Target, a DUF370 domain-containing protein from Bacillota: MFIHLSNNESVSEKNIVGIFNLETASMQSDTREFLKQKQKELRTVSLGDDIPEAFVLCDDEYAETVYFTCISAKALAKRGQKAL

Starting antibody Fv: VH: EVQLVESGGGVVQPGGSLRLSCVASGFDFSSHSMNWVRQAPGKGLEWVAFVKSDGNNKYYAESVRGRFTISRDDSKNTVFLQMDSLRPEDTAIYYCAKAQFSLSLGQITNYLAHWGQGTLVTVSS VL: QSALTQPASVSGSPGQSITISCTGTTSDIGYYDFISWYQQHPGKAPKAIIFDNTNRPSGISNRFSGSKFGNTASLTISGLQAEDEADYYCAANKNLYVTLFGGGTKVTVL

In silico complex, binder last:
Amino acid sequence: MFIHLSNNESVSEKNIVGIFNLETASMQSDTREFLKQKQKELRTVSLGDDIPEAFVLCDDEYAETVYFTCISAKALAKRGQKAL
Amino acid sequence: EVQLVESGGGVVQPGGSLRLSCVASGFDFSSHSMNWVRQAPGKGLEWVAFVKSDGNNKYYAESVRGRFTISRDDSKNTVFLQMDSLRPEDTAIYYCAKAQFSLSLGQITNYLAHWGQGTLVTVSS
Amino acid sequence: QSALTQPASVSGSPGQSITISCTGTTSDIGYYDFISWYQQHPGKAPKAIIFDNTNRPSGISNRFSGSKFGNTASLTISGLQAEDEADYYCAANKNLYVTLFGGGTKVTVL
Repeated sequence: MFIHLSNNESVSEKNIVGIFNLETASMQSDTREFLKQKQKELRTVSLGDDIPEAFVLCDDEYAETVYFTCISAKALAKRGQKAL
Repeated sequence: EVQLVESGGGVVQPGGSLRLSCVASGFDFSSHSMNWVRQAPGKGLEWVAFVKSDGNNKYYAESVRGRFTISRDDSKNTVFLQMDSLRPEDTAIYYCAKAQFSLSLGQITNYLAHWGQGTLVTVSS
Repeated sequence: QSALTQPASVSGSPGQSITISCTGTTSDIGYYDFISWYQQHPGKAPKAIIFDNTNRPSGISNRFSGSKFGNTASLTISGLQAEDEADYYCAANKNLYVTLFGGGTKVTVL
């Protein structure tokens, strides 16, 4: 089962570790440090041109990838529910 | 070429209302956040309002909260500023500006990448 | 009551380098880490010249450089030219979306 993170990007639901509201999550220092480390590892992907609403942490057995998306964490969670 | 053209400025008495428009071209307007920034005569820049591309996430300077409303119509490539209960201190040139996002050192940042030429609002009795 | 503090004016002769400071409290600059700079000629709209502390938008001369150390961001203009005479504003984001401008610095080329 795949969840669309943008018009051109989808991820397998099995690989999703978490879906995070960016405004509230990014205010925590541990979260900022985690994202900084992922950016240094070249493991961040920005989807779209506007300021993101959410980030999605994925783990595909070889690497963790963080996707920044303009789709809200609430909307992404609803997409996972409808896939049932 | 990115272009932003403001209109709707004019002279109004205290307590009055005006609606500013900013028509955008040269980029995908529906995918970008927009801002209003004002500059009182002889003064510096003051950020006024922000609206995200979805039209629902809006933020205001405390000086205008409750009096000004930002909105957008993506079918017309236009952002609006509805200004109610105007005060003399609202006298300024009002600019619209296009936000540009980036990711730097694990942080989301933005800056005002493109600006219109402004429209003058004068509030005087 | 936080503000980004810039000097009111800075001057230099053609060919020299000048530096404009932008200083805030931890809640203004250190919290957000990244500063943008805007140039405004008289009667004209502002134009972005630096973003993310050091990056230049396309078309901006490499005579403009930015840096940030602690609570202070700096804009340096090297090889000062007459057309650099303008007002310069720093800006930071308070919560991703809200922009806080400095008071502005008038640059005079002697």

Binder residues are marked HC (heavy chain) or LC (light chain) and numbered sequentially along each chain; unmarked residues are the target's. The site centered on the loop D50, I51 and P52, flanked by strand residues E53 and F68, loop residues L22 and E23, and helix residues R32 and Q39. HC CDR1 and CDR2 met the acidic D50 and E53, HC CDR3 stretched from I51 to the helix, and LC CDR3 lay against E23 and I51. All structures and outcomes were computed, and none was measured in an assay.

Step 1 mutated HC F to I at position 50, HC G to Q at 106 and LC Y to E at 97, and the binder was predicted to bind worse than the starting design. The model could not place it reliably. HC F50 and LC Y97 had both rested against I51, so aromatic cover of this hydrophobic residue may have been missed.

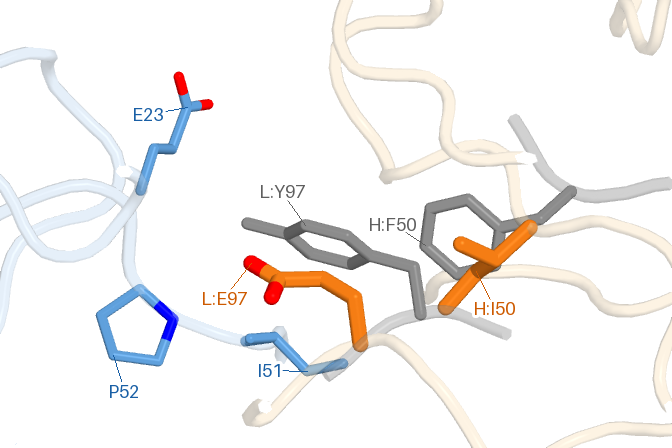
LC Y to E at 97 and HC F to I at 50 near E23, I51 and P52, with old side chains gray, new ones orange and target residues blue. Throughout, dashed lines are the polar contacts of just the one model drawn; the text follows the consensus of the predictions, so the two can differ.

Step 2 mutated HC K to L at position 52, Y to I at 59 and L to D at 105, a predicted setback in binding. No dependable complex emerged. HC K52 had formed a salt bridge with E53 and a hydrogen bond to the I51 backbone, neither of which a leucine side chain can supply.

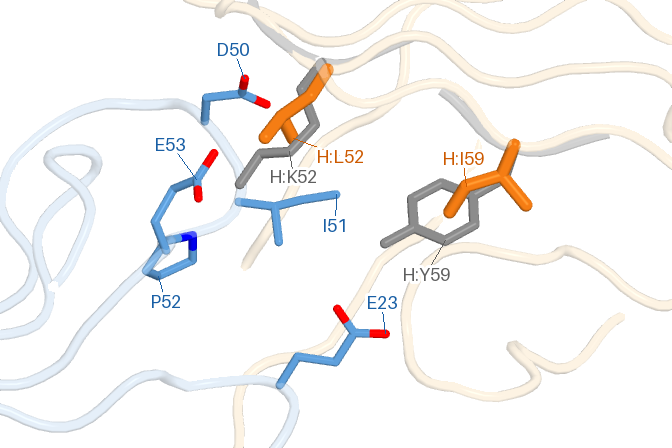
HC K to L at 52 and Y to I at 59, overlaid on the earlier pose near E23, I51 and E53.

With HC H to I at position 32, HC F to R at 101 and LC L to S at 96, step 3 gave a complex expected to be less stable. Its geometry was uncertain. HC F101 had lain across D50, I51 and P52, and LC L96 against E23, so the polar replacements may have cost nonpolar contact.

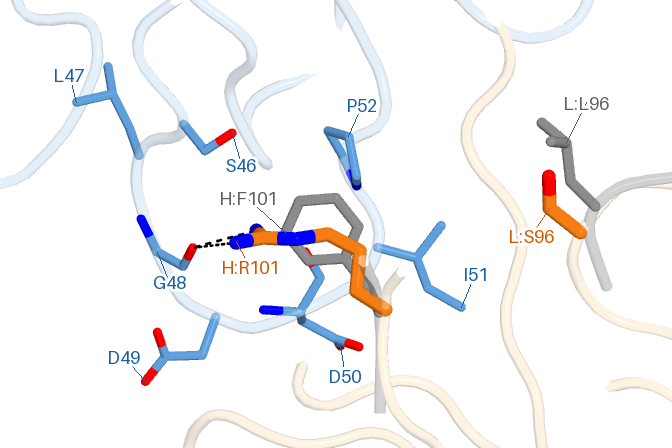
HC F to R at 101 and LC L to S at 96, with the target segment S46 to P52.

Step 4 introduced HC S to K at position 33, F to V at 101 and S to R at 104. Predicted affinity worsened, and the binding mode was unresolved. HC S33 had hydrogen-bonded to D50 through both backbone and side chain. Lysine offered a complementary charge but may have been too long for that close approach.

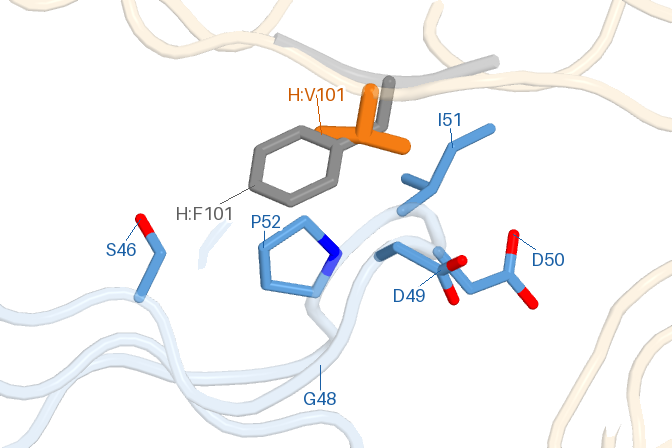
HC F to V at 101 beside D50, I51 and P52.

For step 5, HC H to Y at position 32, S to L at 33 and G to L at 106, computed affinity was down. No trustworthy placement was found. Leucine removed the HC S33 hydroxyl that bonded to D50, and added bulk where the HC G106 backbone had bonded to Q39.

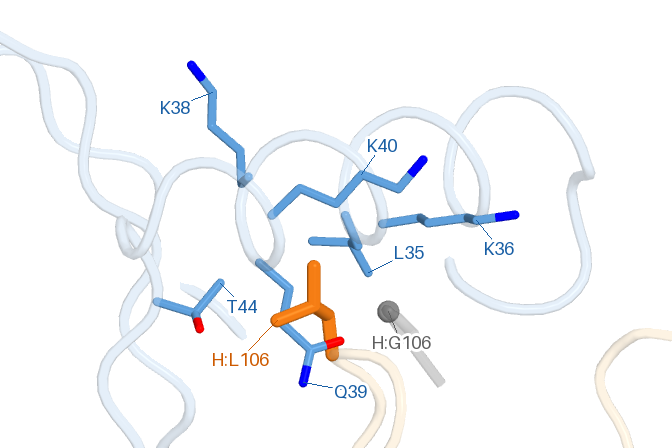
HC G to L at 106, overlaid on the earlier pose near L35, K36 and Q39.

When step 6 mutated HC S to R at position 31, HC G to N at 106 and LC L to N at 96, the model predicted weaker binding. It left the pose in doubt. HC S31 had only grazed D49 and D50, and a positive charge there did not rescue a set that also disturbed the residues facing Q39 and E23.

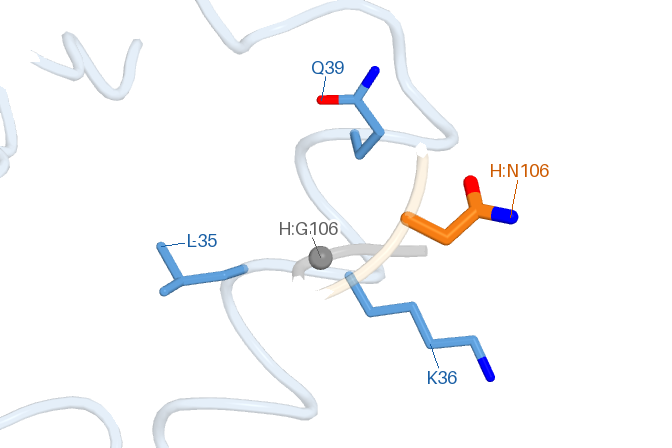
HC G to N at 106 beside L35, K36 and Q39.

Step 7, HC H to K at position 32, S to A at 53 and G to D at 106, was a predicted loss against the current lead, still the starting design. The complex was poorly defined. Alanine lacked the hydroxyl with which HC S53 had engaged D50, though the other mutations could also have been responsible.

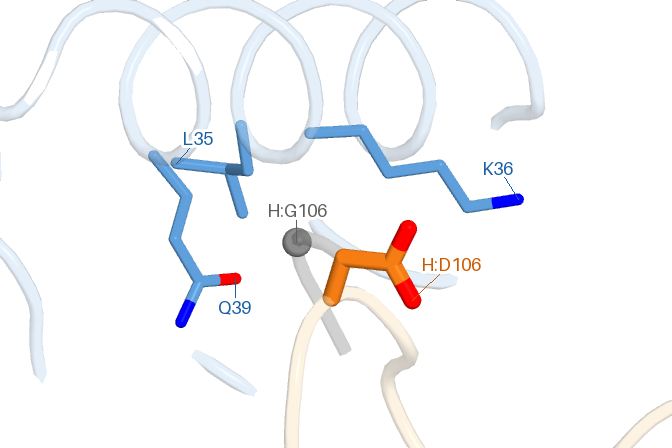
HC G to D at 106 with L35, K36 and Q39.

Once the binder acquired HC S to R at position 33, HC F to G at 101 and LC Y to D at 97 in step 8, the modelled complex was less stable. No credible arrangement resulted. The mutations stripped two rings from I51 and put a long side chain in place of the serine bonded to D50.

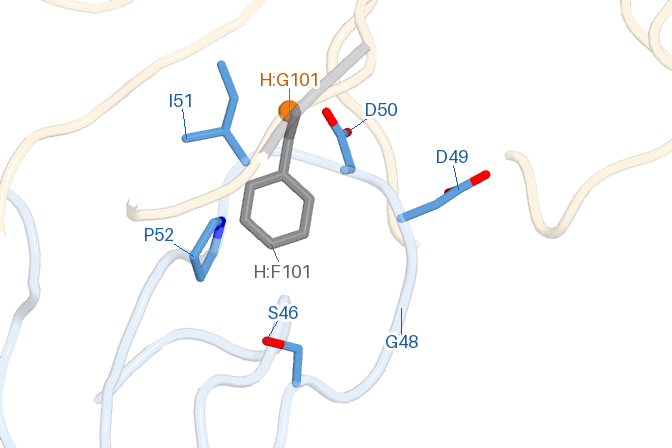
HC F to G at 101 next to the target segment G48 to P52.

Step 9 combined HC F to L at position 50, HC F to L at 101 and LC L to H at 96. Predicted affinity declined, without a reliable structure to explain it. Both phenylalanines had touched I51, and keeping those positions hydrophobic was not enough in this combination.

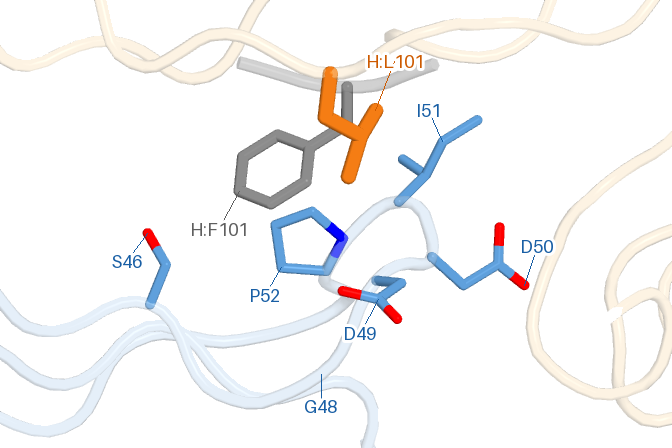
HC F to L at 101 near D50, I51 and P52.

For step 10, HC D to T at position 28, HC N to K at 57 and LC G to P at 30, computed affinity was up. HC N57 had hydrogen-bonded to E53, whereas the longer, charged HC K57 formed a salt bridge with E23. HC T28, like the aspartate before it, made no lasting contact, and LC P30 brushed M27. Elsewhere, HC K52 gained a salt bridge with D50, HC L105 met K36 and LC Y31 met M27, while HC Q107 left R32. Better pairing with the acidic surface was a plausible cause, although no mutation was tested alone. All three were carried forward in the current lead.

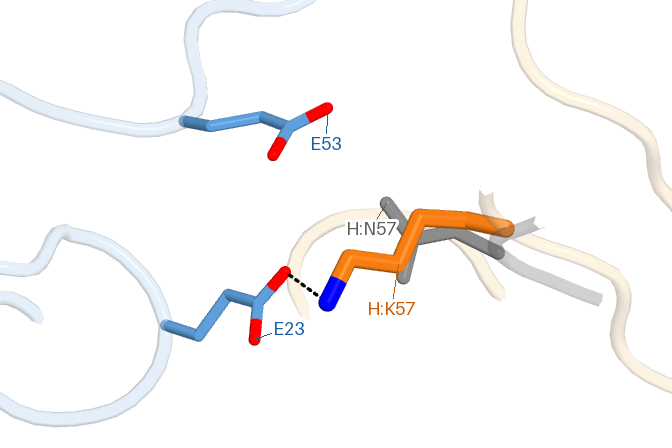
HC N to K at 57 with E23 and E53.

With HC S to K at position 33, HC F to W at 101 and LC Y to F at 31, step 11 was predicted to bind worse than the current lead. HC W101 extended to S46 and F68 and bonded to the D49 and D50 backbone. However, HC K33 kept only the backbone bond to D50, and LC F31 lost M27. HC F50 and LC Y97 parted from I51, and HC G106 from Q39, suggesting that the added bulk displaced its neighbors.

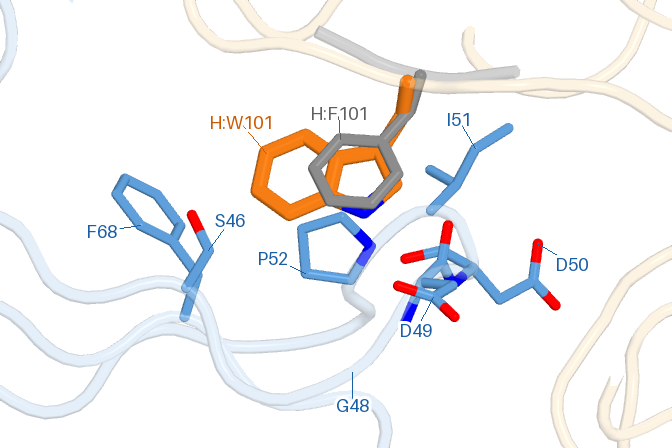
HC F to W at 101 among S46, D49, D50, I51, P52 and F68.

Step 12 mutated HC Y to R at position 59, LC Y to W at 31 and LC Y to A at 97, a large predicted setback in binding. The variant could not be positioned with confidence. LC Y97 had hydrogen-bonded to E23 while covering I51, and alanine could do neither. Tryptophan may also have fitted poorly where LC Y31 had met M27.

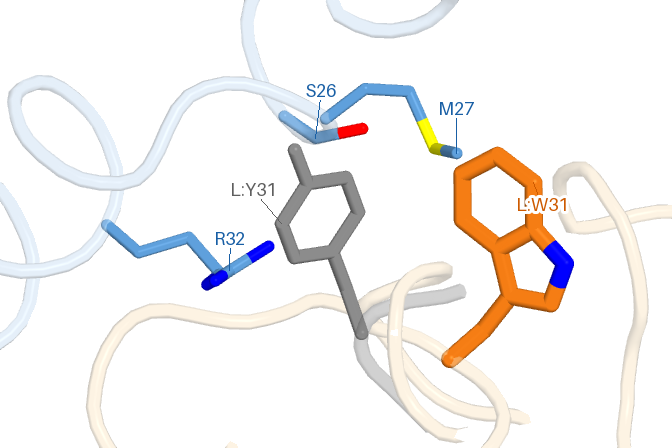
LC Y to W at 31, overlaid on the earlier pose near S26, M27 and R32.

Given HC S to P at position 104, HC I to V at 108 and LC D to E at 33, the step 13 complex was expected to be more stable. HC V108 kept the isoleucine's contacts with P52 and F68 and also reached L22. HC P104 stayed at the margin of Q39, and LC E33 lost a faint contact with R32. HC Q107 returned to R32 and bonded to its backbone, and HC Y59 replaced LC Y97 in bonding to E23, while HC L103 lost side-chain contact with Q39 and T44. Proline may have stiffened HC CDR3, and valine may have seated it better. The variant became the current lead.

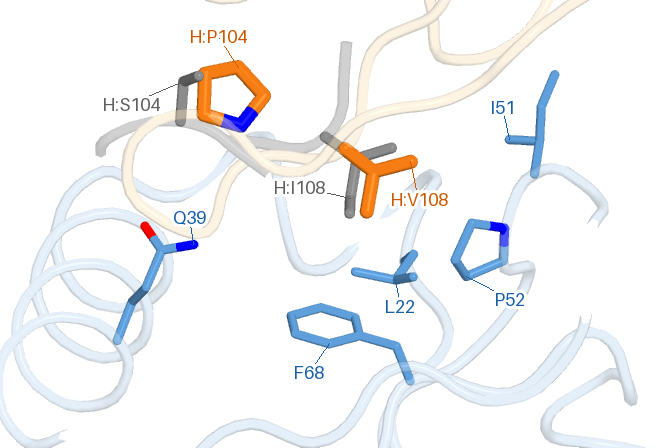
HC I to V at 108 and S to P at 104 with L22, Q39, P52 and F68.

Step 14 introduced HC F to T at position 101, HC L to I at 103 and LC N to Q at 93. Predicted affinity improved. HC T101 gave up the ring's contacts with D49 and P52 but hydrogen-bonded to the D50 and I51 backbone. A compact polar group may suit this loop, since the similarly sized valine and the bulky hydrogen-bond donor tryptophan had both appeared in weaker variants. HC I103 preserved the contacts with Q39 and F68, LC Q93 stayed off the target, and LC Y97 took back the E23 bond from HC Y59. All three mutations joined the current lead.

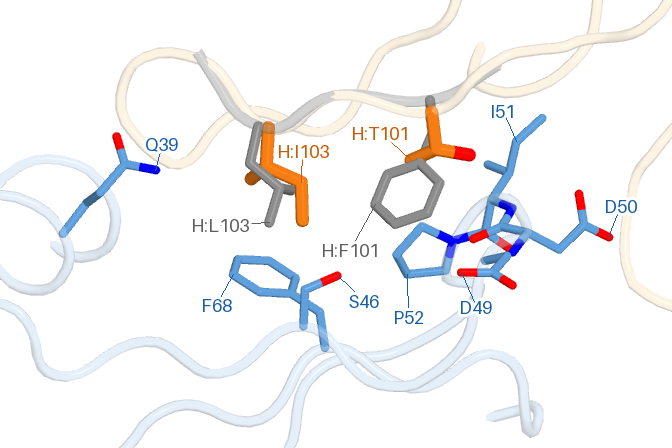
HC F to T at 101 and L to I at 103 with Q39, D50, I51 and F68.

For step 15, HC S to G at position 33, HC L to V at 105 and LC Y to R at 97, computed affinity was sharply down. No well-supported pose remained. Glycine removed the hydroxyl facing D50, and valine shortened the side chain against K36. Arginine could in principle pair with E23, but was probably a poor substitute for the ring on I51.

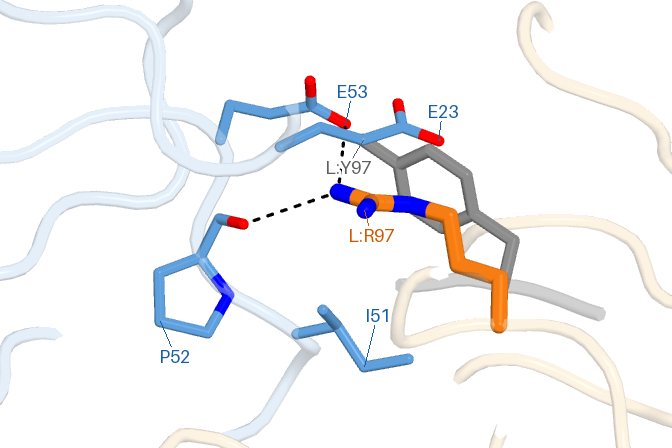
LC Y to R at 97 near E23, I51, P52 and E53.

When step 16 mutated HC S to H at position 31, HC G to Q at 106 and LC P to Y at 30, binding was predicted to weaken. HC H31 gained a hydrogen bond to D49, and HC Q106 bonded to T44 and the L42 backbone. Yet HC positions 103, 105 and 106 all lost their backbone bonds to Q39, and LC Y30 gave up the proline's close fit with M27 and R32. The new side-chain bonds apparently did not compensate.

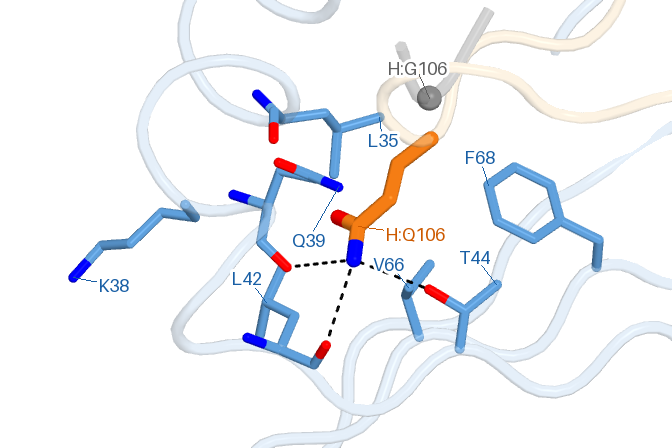
HC G to Q at 106 among Q39, L42 and T44.

Step 17, HC F to L at position 50, HC G to T at 106 and LC L to E at 96, was a large predicted loss against the current lead. HC L50 scarcely reached I51, and HC T106 touched Q39 without the glycine's backbone bond. LC E96 left L22 and E23 for I51, possibly repelled by E23. HC K52 lost its salt bridge with D50 and HC T101 its bond to I51, despite new salt bridges from HC K57 to E53 and LC E33 to K36.

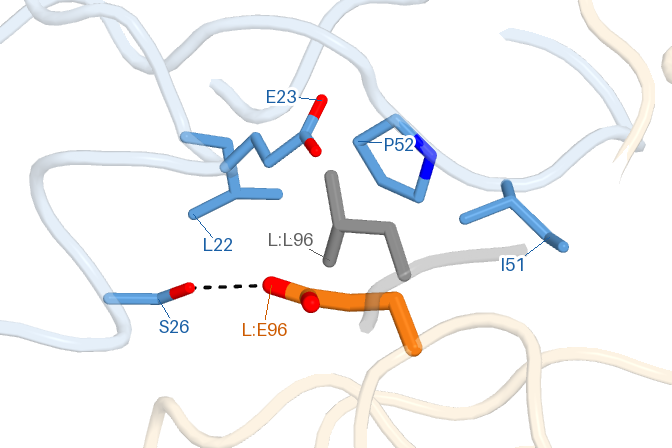
LC L to E at 96 near L22, E23 and I51.

The best design was that of step 14, combining the mutations of steps 10, 13 and 14. It was predicted to bind far better than the start, with moderate confidence in the modelled interface.

Final Fv: VH: EVQLVESGGGVVQPGGSLRLSCVASGFTFSSHSMNWVRQAPGKGLEWVAFVKSDGNKKYYAESVRGRFTISRDDSKNTVFLQMDSLRPEDTAIYYCAKAQTSIPLGQVTNYLAHWGQGTLVTVSS VL: QSALTQPASVSGSPGQSITISCTGTTSDIPYYEFISWYQQHPGKAPKAIIFDNTNRPSGISNRFSGSKFGNTASLTISGLQAEDEADYYCAAQKNLYVTLFGGGTKVTVL

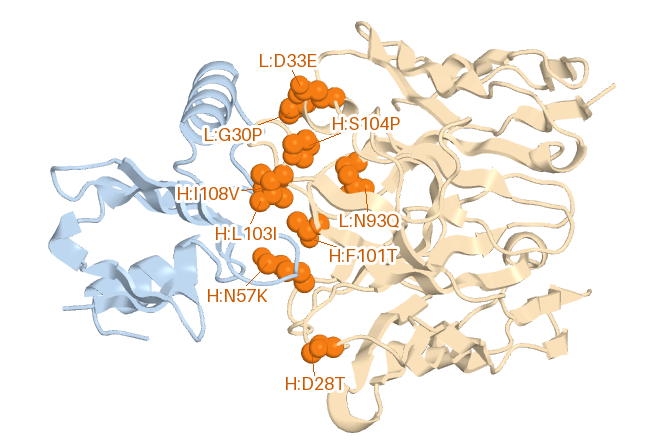
The final complex, with the target pale blue, the binder pale orange and side chains that differ from the start as orange spheres.

Because mutations always came in threes, preferences at single positions remained inferences. At the D50 and I51 loop, the predictions favored small hydroxyl side chains (HC S33, S53 and T101), with aromatic rings (HC F50 and LC Y97) covering I51. They favored lysines at HC 52 and 57 against the acidic D50, E53 and E23, and nonpolar side chains against F68 and P52 (HC I103 and V108), L22 (LC L96) and M27 (LC P30 and Y31). Q39 was best met by the HC CDR3 backbone, with glycine at HC 106. The predictions disfavored sets that put any side chain at HC 106, replaced HC S33, removed either ring from I51, or placed a polar or acidic residue at LC 96.